# Designing a minibinder against an Enterococcus BlaI/MecI/CopY family transcriptional regulator

Target sequence: MELTKIEYRIMIAFYEQNNLLTKVSFLEKYPEFKGNTVYLTIDRLVDKNYLEVLVDKKKSKQCSYKVKHSFSEFFSLLIGKSAVSNLVNRTIRESCDAEYLDFLSKLVQSSKKKISDD

Starting binder: SREALLAVIALGLGYFSAKRDEMLATRERPGSKKVVKDVKKQFKKLKKLYKRVKNDPNVNIKAAAAEFKKIGLQLGKIKVKFIDLEDAEAAANQ

This is the structural model for those sequences.
């Protein structure tokens, strides 16, 4: 990872809305967040390539933001390293549920191939 | 794609199974029982979804991805709770 807790909460909110949001409309939908914190955090998430900024070419007065990755891609980016580490520990320690371990082993193999290829 | 969706679901199954075991095996924290219960609930849904996507050649991949997103959003909220428990433990140890 790592996203901070506030970064993560904001990303979850963007995936819930499944749409373009301005910083203002985000705060309208999620008033529990502090405005200054949201503004800074959205900018950080753009810098980290989790959000994409969209500007109307001719008439932009506000930036709109949307998620850069599908939810599946986002989810795998967040948990992939932890899931692989946990798979290794579980395989070594317990071997309970061999079907499940074989299953995760095949997944790890596929992920290693992706990394090796580029 | 179907293979990509299966891969992400499998990663989720591995991650959240291990988080449940970690919390049960290592420490008793305030709220750990609820987090484990919530993970078990979503884990069951995720396992059923995985089996359906793997075994049904006629499964609607868009619908399955939408269902995964729903489960994943709940798991994301549970992850935040888990981080909060870890942070509270760290603060208590100092």
């Amino acid at each position: 990872m790592e996203l901070t807790k506030i970064e993560y909460r904001i990303m979850i909110a963007f995936y819930e809305q499944n749409n373009l949001l301005t910083k203002v409309s985000f705060l309208e939908k999620y008033p529990e967040f502090k405005g200054n914190t949201v503004y800074l955090t959205i900018d950080r998430l753009v810098d980290k390539n989790y959000l994409e900024v969209l500007v109307d070419k001719k008439k932009s007065k506000q930036c709109s933001y949307k998620v850069k990755h599908s939810f599946s891609e986002f989810f795998s980016l967040l948990i992939g390293k932890s899931a692989v580490s946990n798979l290794v520990n579980r395989t070594i320690r317990e071997s309970c549920d061999a079907e499940y371990l074989d299953f995760l082993s095949k997944l790890v193999q596929s992920s290693k191939k992706k990394i090796s290829d580029d | 794609s179907r293979e990509a969706l299966l891969a992400v679901i499998a990663l989720g199954l591995g991650y959240f199974s291990a988080k449940r075991d970690e919390m049960l095996a290592t420490r008793e924290r305030p709220g750990s029982k609820k987090v484990v219960k919530d993970v078990k609930k979503q884990f069951k849904k995720l396992k059923k979804l995985y089996k359906r996507v793997k075994n049904d050649p006629n499964v609607n991949i868009k619908a399955a991805a939408a269902e995964f997103k729903k489960i994943g959003l709940q798991l994301g909220k549970i992850k935040v709770k888990f981080i909060d428990l870890e942070d509270a433990e760290a603060a208590a140890n100092q």

All structures and binding outcomes here are computed predictions, not measurements.

## The patch around target F75 and its flanks

What does V8N do to the template, the best design so far? Binder V8, in helix 1, rests against target S72 and F75.

Result: Predicted affinity is about the same, and the template stays. Asparagine loses target F75 but hydrogen-bonds to target S76, perhaps an even trade.

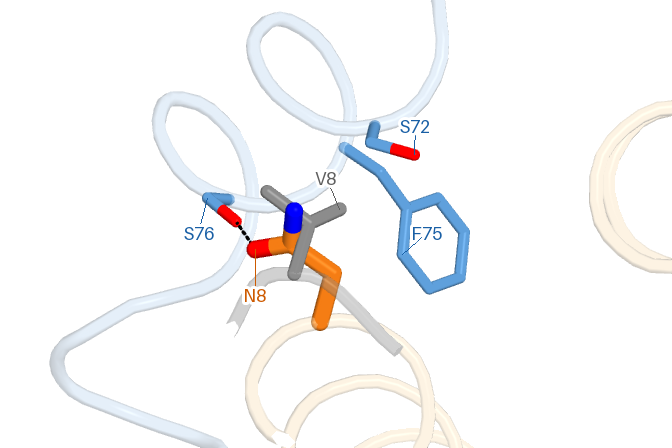
V8N beside target S72, F75 and S76, with the old side chain gray, the new one orange and target residues blue. Throughout, dashed lines are the polar contacts of just the one model drawn; the text follows the consensus of the predictions, so the two can differ.

What happens with F68S? Binder F68, in helix 3, lies against target F71 and F75.

Result: The mutant is predicted to bind worse and is set aside. Its placement is uncertain, but small, polar serine probably cannot cover two aromatic rings.

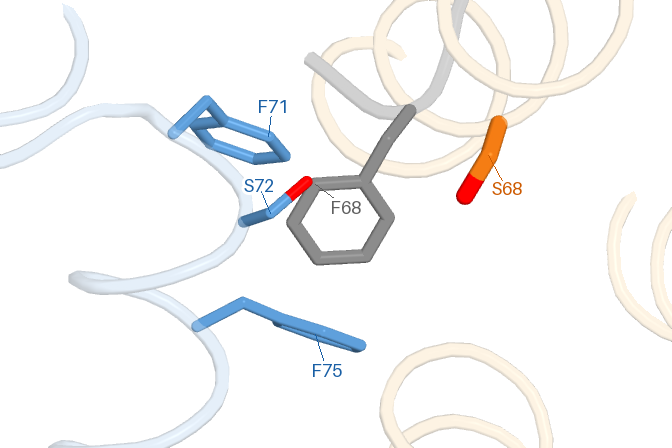
F68S with target F71, S72 and F75.

How does L13F+V80D fare? Binder L13, in helix 1, has no regular target partner, while V80, in helix 3, touches target Y8 and R9.

Result: Predicted affinity falls, and neither replacement is kept. No reliable pose emerges. Burying a charge at binder position 80 may be costly, but the two effects cannot be separated.

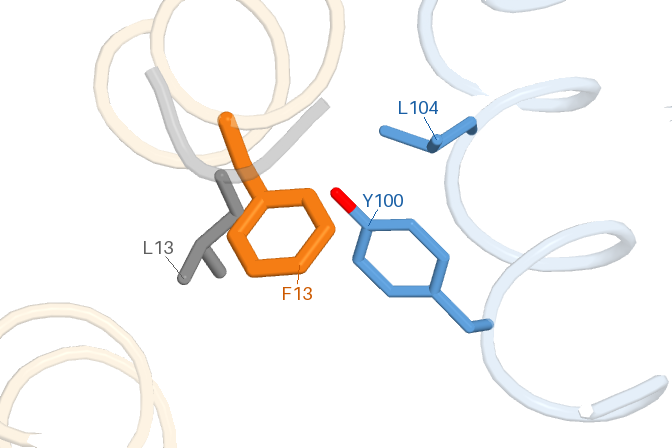
L13F laid onto the earlier design's pose, near target Y100 and L104.

What about A10D+Y15F, both in helix 1? Binder A10 contacts target F103, and binder Y15 contacts target I79 and A83.

Result: Predicted affinity holds roughly level, so the template stands. Binder D10 has no lasting contact, F15 meets target I79 and S82, and binder L73 picks up target Y15. The binder's tyrosine hydroxyl may be dispensable, although opposing effects could cancel.

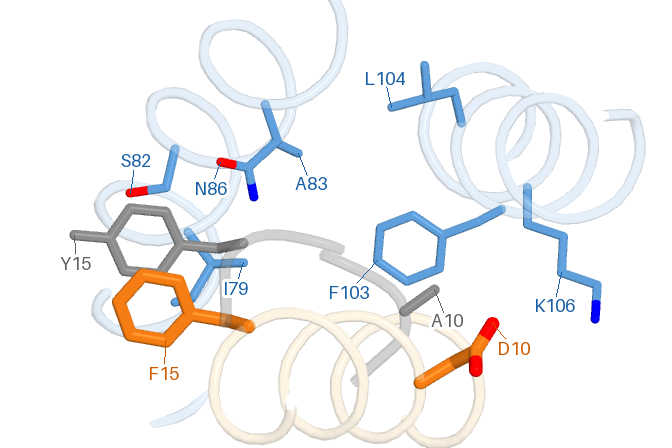
A10D+Y15F with target I79, S82, A83, N86, F103, L104 and K106.

What follows from L75F? Binder L75, in helix 3, makes no consistent contact with the target.

Result: There is little change in predicted affinity, and leucine stays. Binder L73 again reaches target Y15, but the new ring finds no stable partner, which may explain the tie.

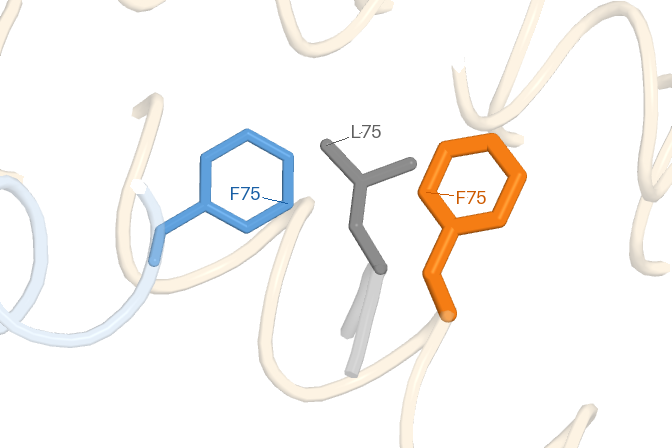
Binder replacement L75F beside target F75.

How does A7I compare? Binder A7, in helix 1, only grazes target L107.

Result: The mutant is predicted to bind about as well, and alanine remains. The modelled pose is too uncertain to show what the larger side chain does.

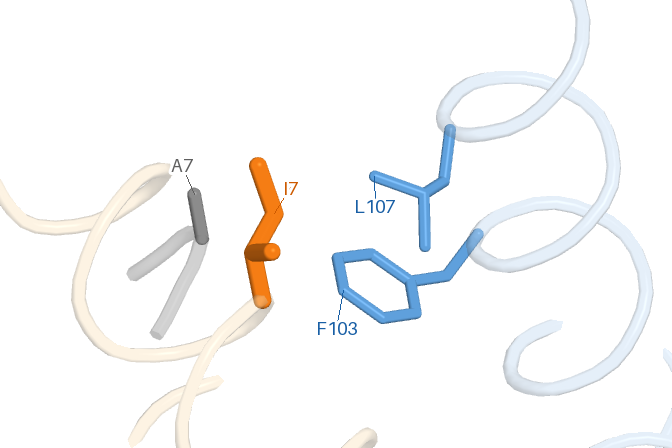
A7I with target F103 and L107.

What does F68Y do? It adds a hydroxyl to the binder ring that meets target F71 and F75.

Result: Predicted affinity decreases, so F68 stays. There is no dependable pose, but the losses with both serine and tyrosine suggest that this patch prefers a wholly nonpolar ring.

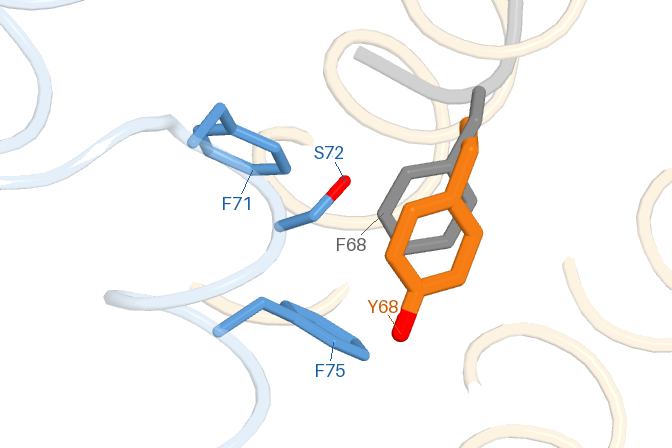
F68Y laid onto the earlier design's pose, with target F71, S72 and F75.

## Helix 3 along the target's N-terminal helix

What comes of I83M? Binder I83, late in helix 3, leans on target K5.

Result: Predicted affinity rises, and this mutant becomes the template. Methionine touches the same lysine, so the contacts do not explain the gain. Its flexible, unbranched chain may simply fit better.

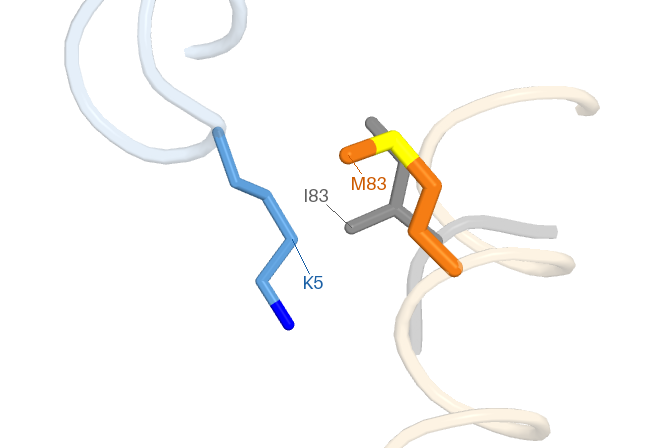
I83M beside target K5, with the old binder laid onto the new pose.

What is the effect of K69A? Binder K69, in helix 3, hydrogen-bonds to the backbone of target Y15 and lies against that residue and target F71.

Result: This mutant is predicted to bind worse and is dropped. Its pose is unresolved, but alanine lacks both lysine's amino group and its long carbon chain, so it likely gives up the bond and the packing.

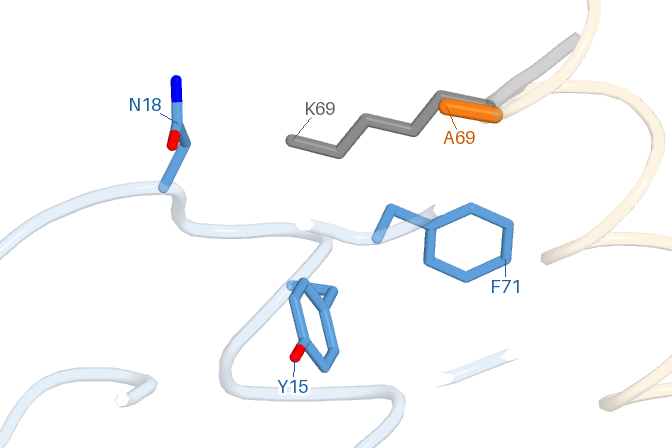
K69A laid onto the earlier design's pose, with target Y15, N18 and F71.

How does V80Q fare? It replaces the binder valine that sits against target Y8 and R9.

Result: Predicted affinity falls sharply, and valine is retained. The mutant cannot be placed with confidence. A longer, polar side chain probably suits this spot poorly, which also fits the loss with L13F+V80D.

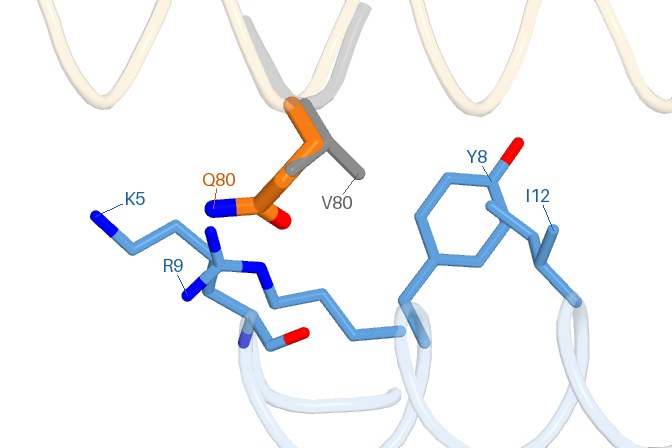
V80Q laid onto the earlier design's pose, with target K5, Y8, R9 and I12.

What happens with D84E? Binder D84, in helix 3, forms salt bridges with target K5 and R9.

Result: Predicted affinity increases, and D84E joins I83M in the template. Glutamate bridges only to target R9, while binder L11 regains its starting contact with target L107. The extra length may allow a better placed charge pair.

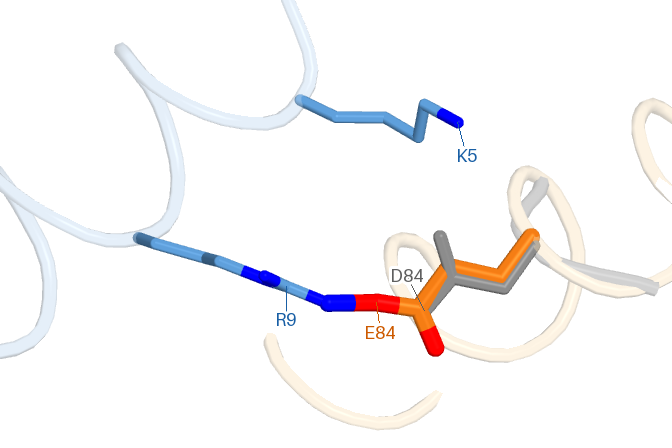
D84E with target K5 and R9, the old binder laid onto the new pose.

What about K79L? In the template, binder K79 in helix 3 forms a salt bridge with target E2 and rests on target Y8.

Result: Predicted affinity decreases, leaving the template as it is. Leucine only brushes target Y8, although binder L73 gains target Y15. The missing charge pair is a likely cost.

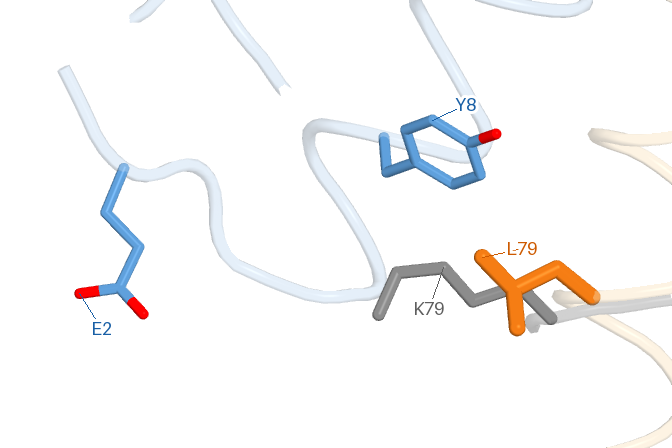
K79L with target E2 and Y8.

And K79R? The same binder lysine, partner to target E2 and Y8, becomes another positive residue.

Result: The mutant is predicted to bind far worse, so lysine stays. No trustworthy pose shows why. Taken with K79L, this suggests that shape matters as well as charge, and that arginine's broad, flat tip fits poorly.

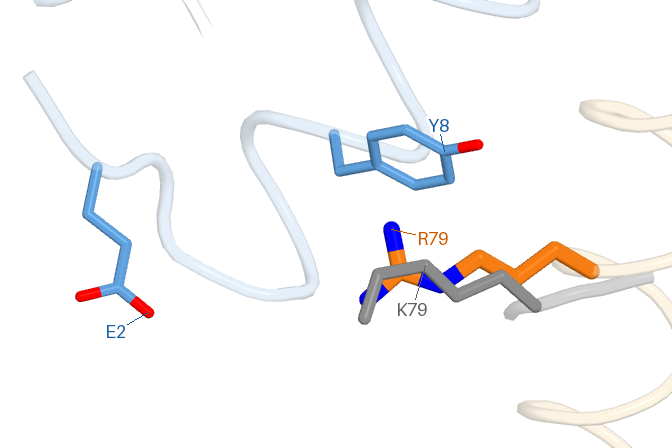
K79R with target E2 and Y8.

## Helix 1, the following loop and the middle of helix 3

What does E3A+R27F do? Binder E3, in helix 1, has a salt bridge to target K106, while binder R27, in a loop, has no regular partner.

Result: Predicted affinity falls, and both replacements are discarded. Binder A3 skims target F103, F27 finds no lasting contact, and binder L11 loses target L107. Helix 1 may sit less well, but neither replacement can be blamed alone.

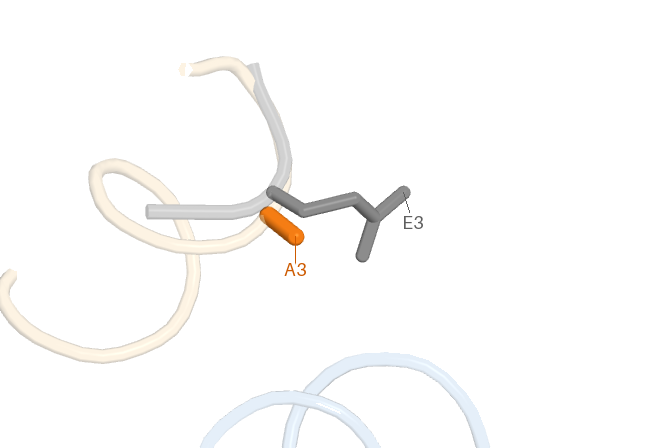
E3A, with the old binder laid onto the new pose and no target residue close enough to draw.

How does G76A compare? Binder G76, in helix 3, scarcely reaches target I12.

Result: The mutant is predicted to bind better, and G76A enters the template. Alanine packs against target I12, and binder V8 gains target S76. The methyl group probably fills a small gap, and may also steady the helix.

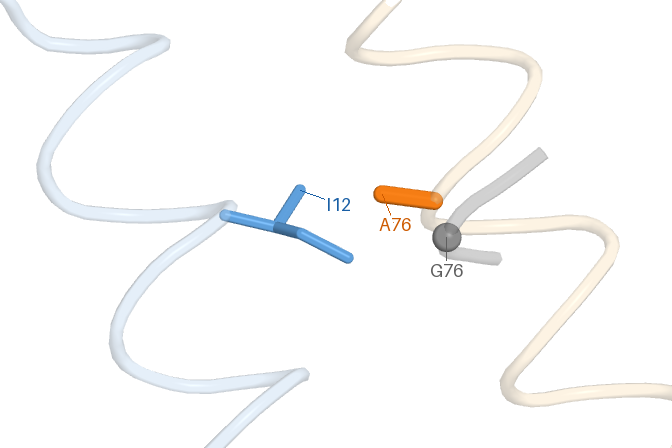
G76A beside target I12.

What comes of E3Q+S17G? In the current template, neither of these helix 1 residues holds a steady contact with the target.

Result: Predicted affinity rises, and both replacements are carried forward. Neither new residue engages the target consistently. Binder L75 now meets target F75, while binder V8 loses target S76 and binder K79 loses a hydrogen bond to target Y8. The binder may settle differently, but these contacts neither explain the gain nor assign it to one replacement.

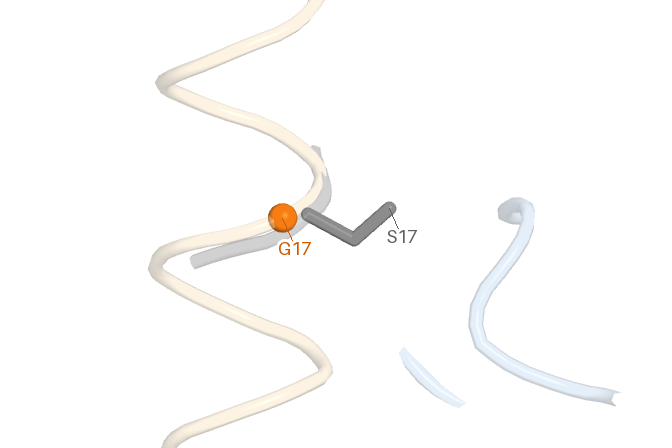
S17G, with the old binder laid onto the new pose and no target residue close enough to draw.

## The whole interface

The best design carries E3Q+S17G+G76A+I83M+D84E. It is predicted to bind far better than the start, with a confidently modelled interface.

Final binder: SRQALLAVIALGLGYFGAKRDEMLATRERPGSKKVVKDVKKQFKKLKKLYKRVKNDPNVNIKAAAAEFKKIGLQLAKIKVKFMELEDAEAAANQ

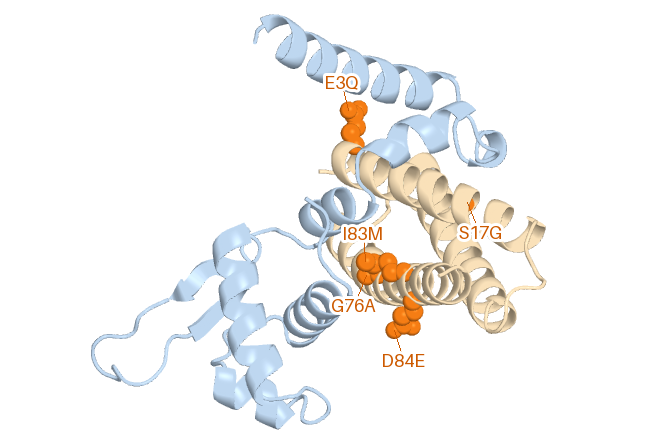
The final complex, with the target pale blue, the binder pale orange and side chains that differ from the start as orange spheres.

The predictions favor nonpolar cover for target F71 and F75, with phenylalanine at binder position 68. In the final model, binder V8, F16 and L75 also meet target F75. Helix 1 extends the interface, with binder L11 and Y15 covering target I79, A83 and V84, and binder D21 pairing with target R90.

Along the target's N-terminal helix, they favor compact nonpolar residues at binder positions 76 and 80: alanine against target I12 and valine against target Y8 and R9. Methionine is preferred at binder position 83, beside target K5, and glutamate at 84, opposite target R9. Lysines at binder positions 69 and 79 each combine packing with a polar bond. Binder K77 and D87 pair with target E16 and K5, although no mutant tests them.

The predictions argue against serine or tyrosine at binder position 68, trimming K69 to alanine, polar side chains at 80, and leucine or arginine at 79.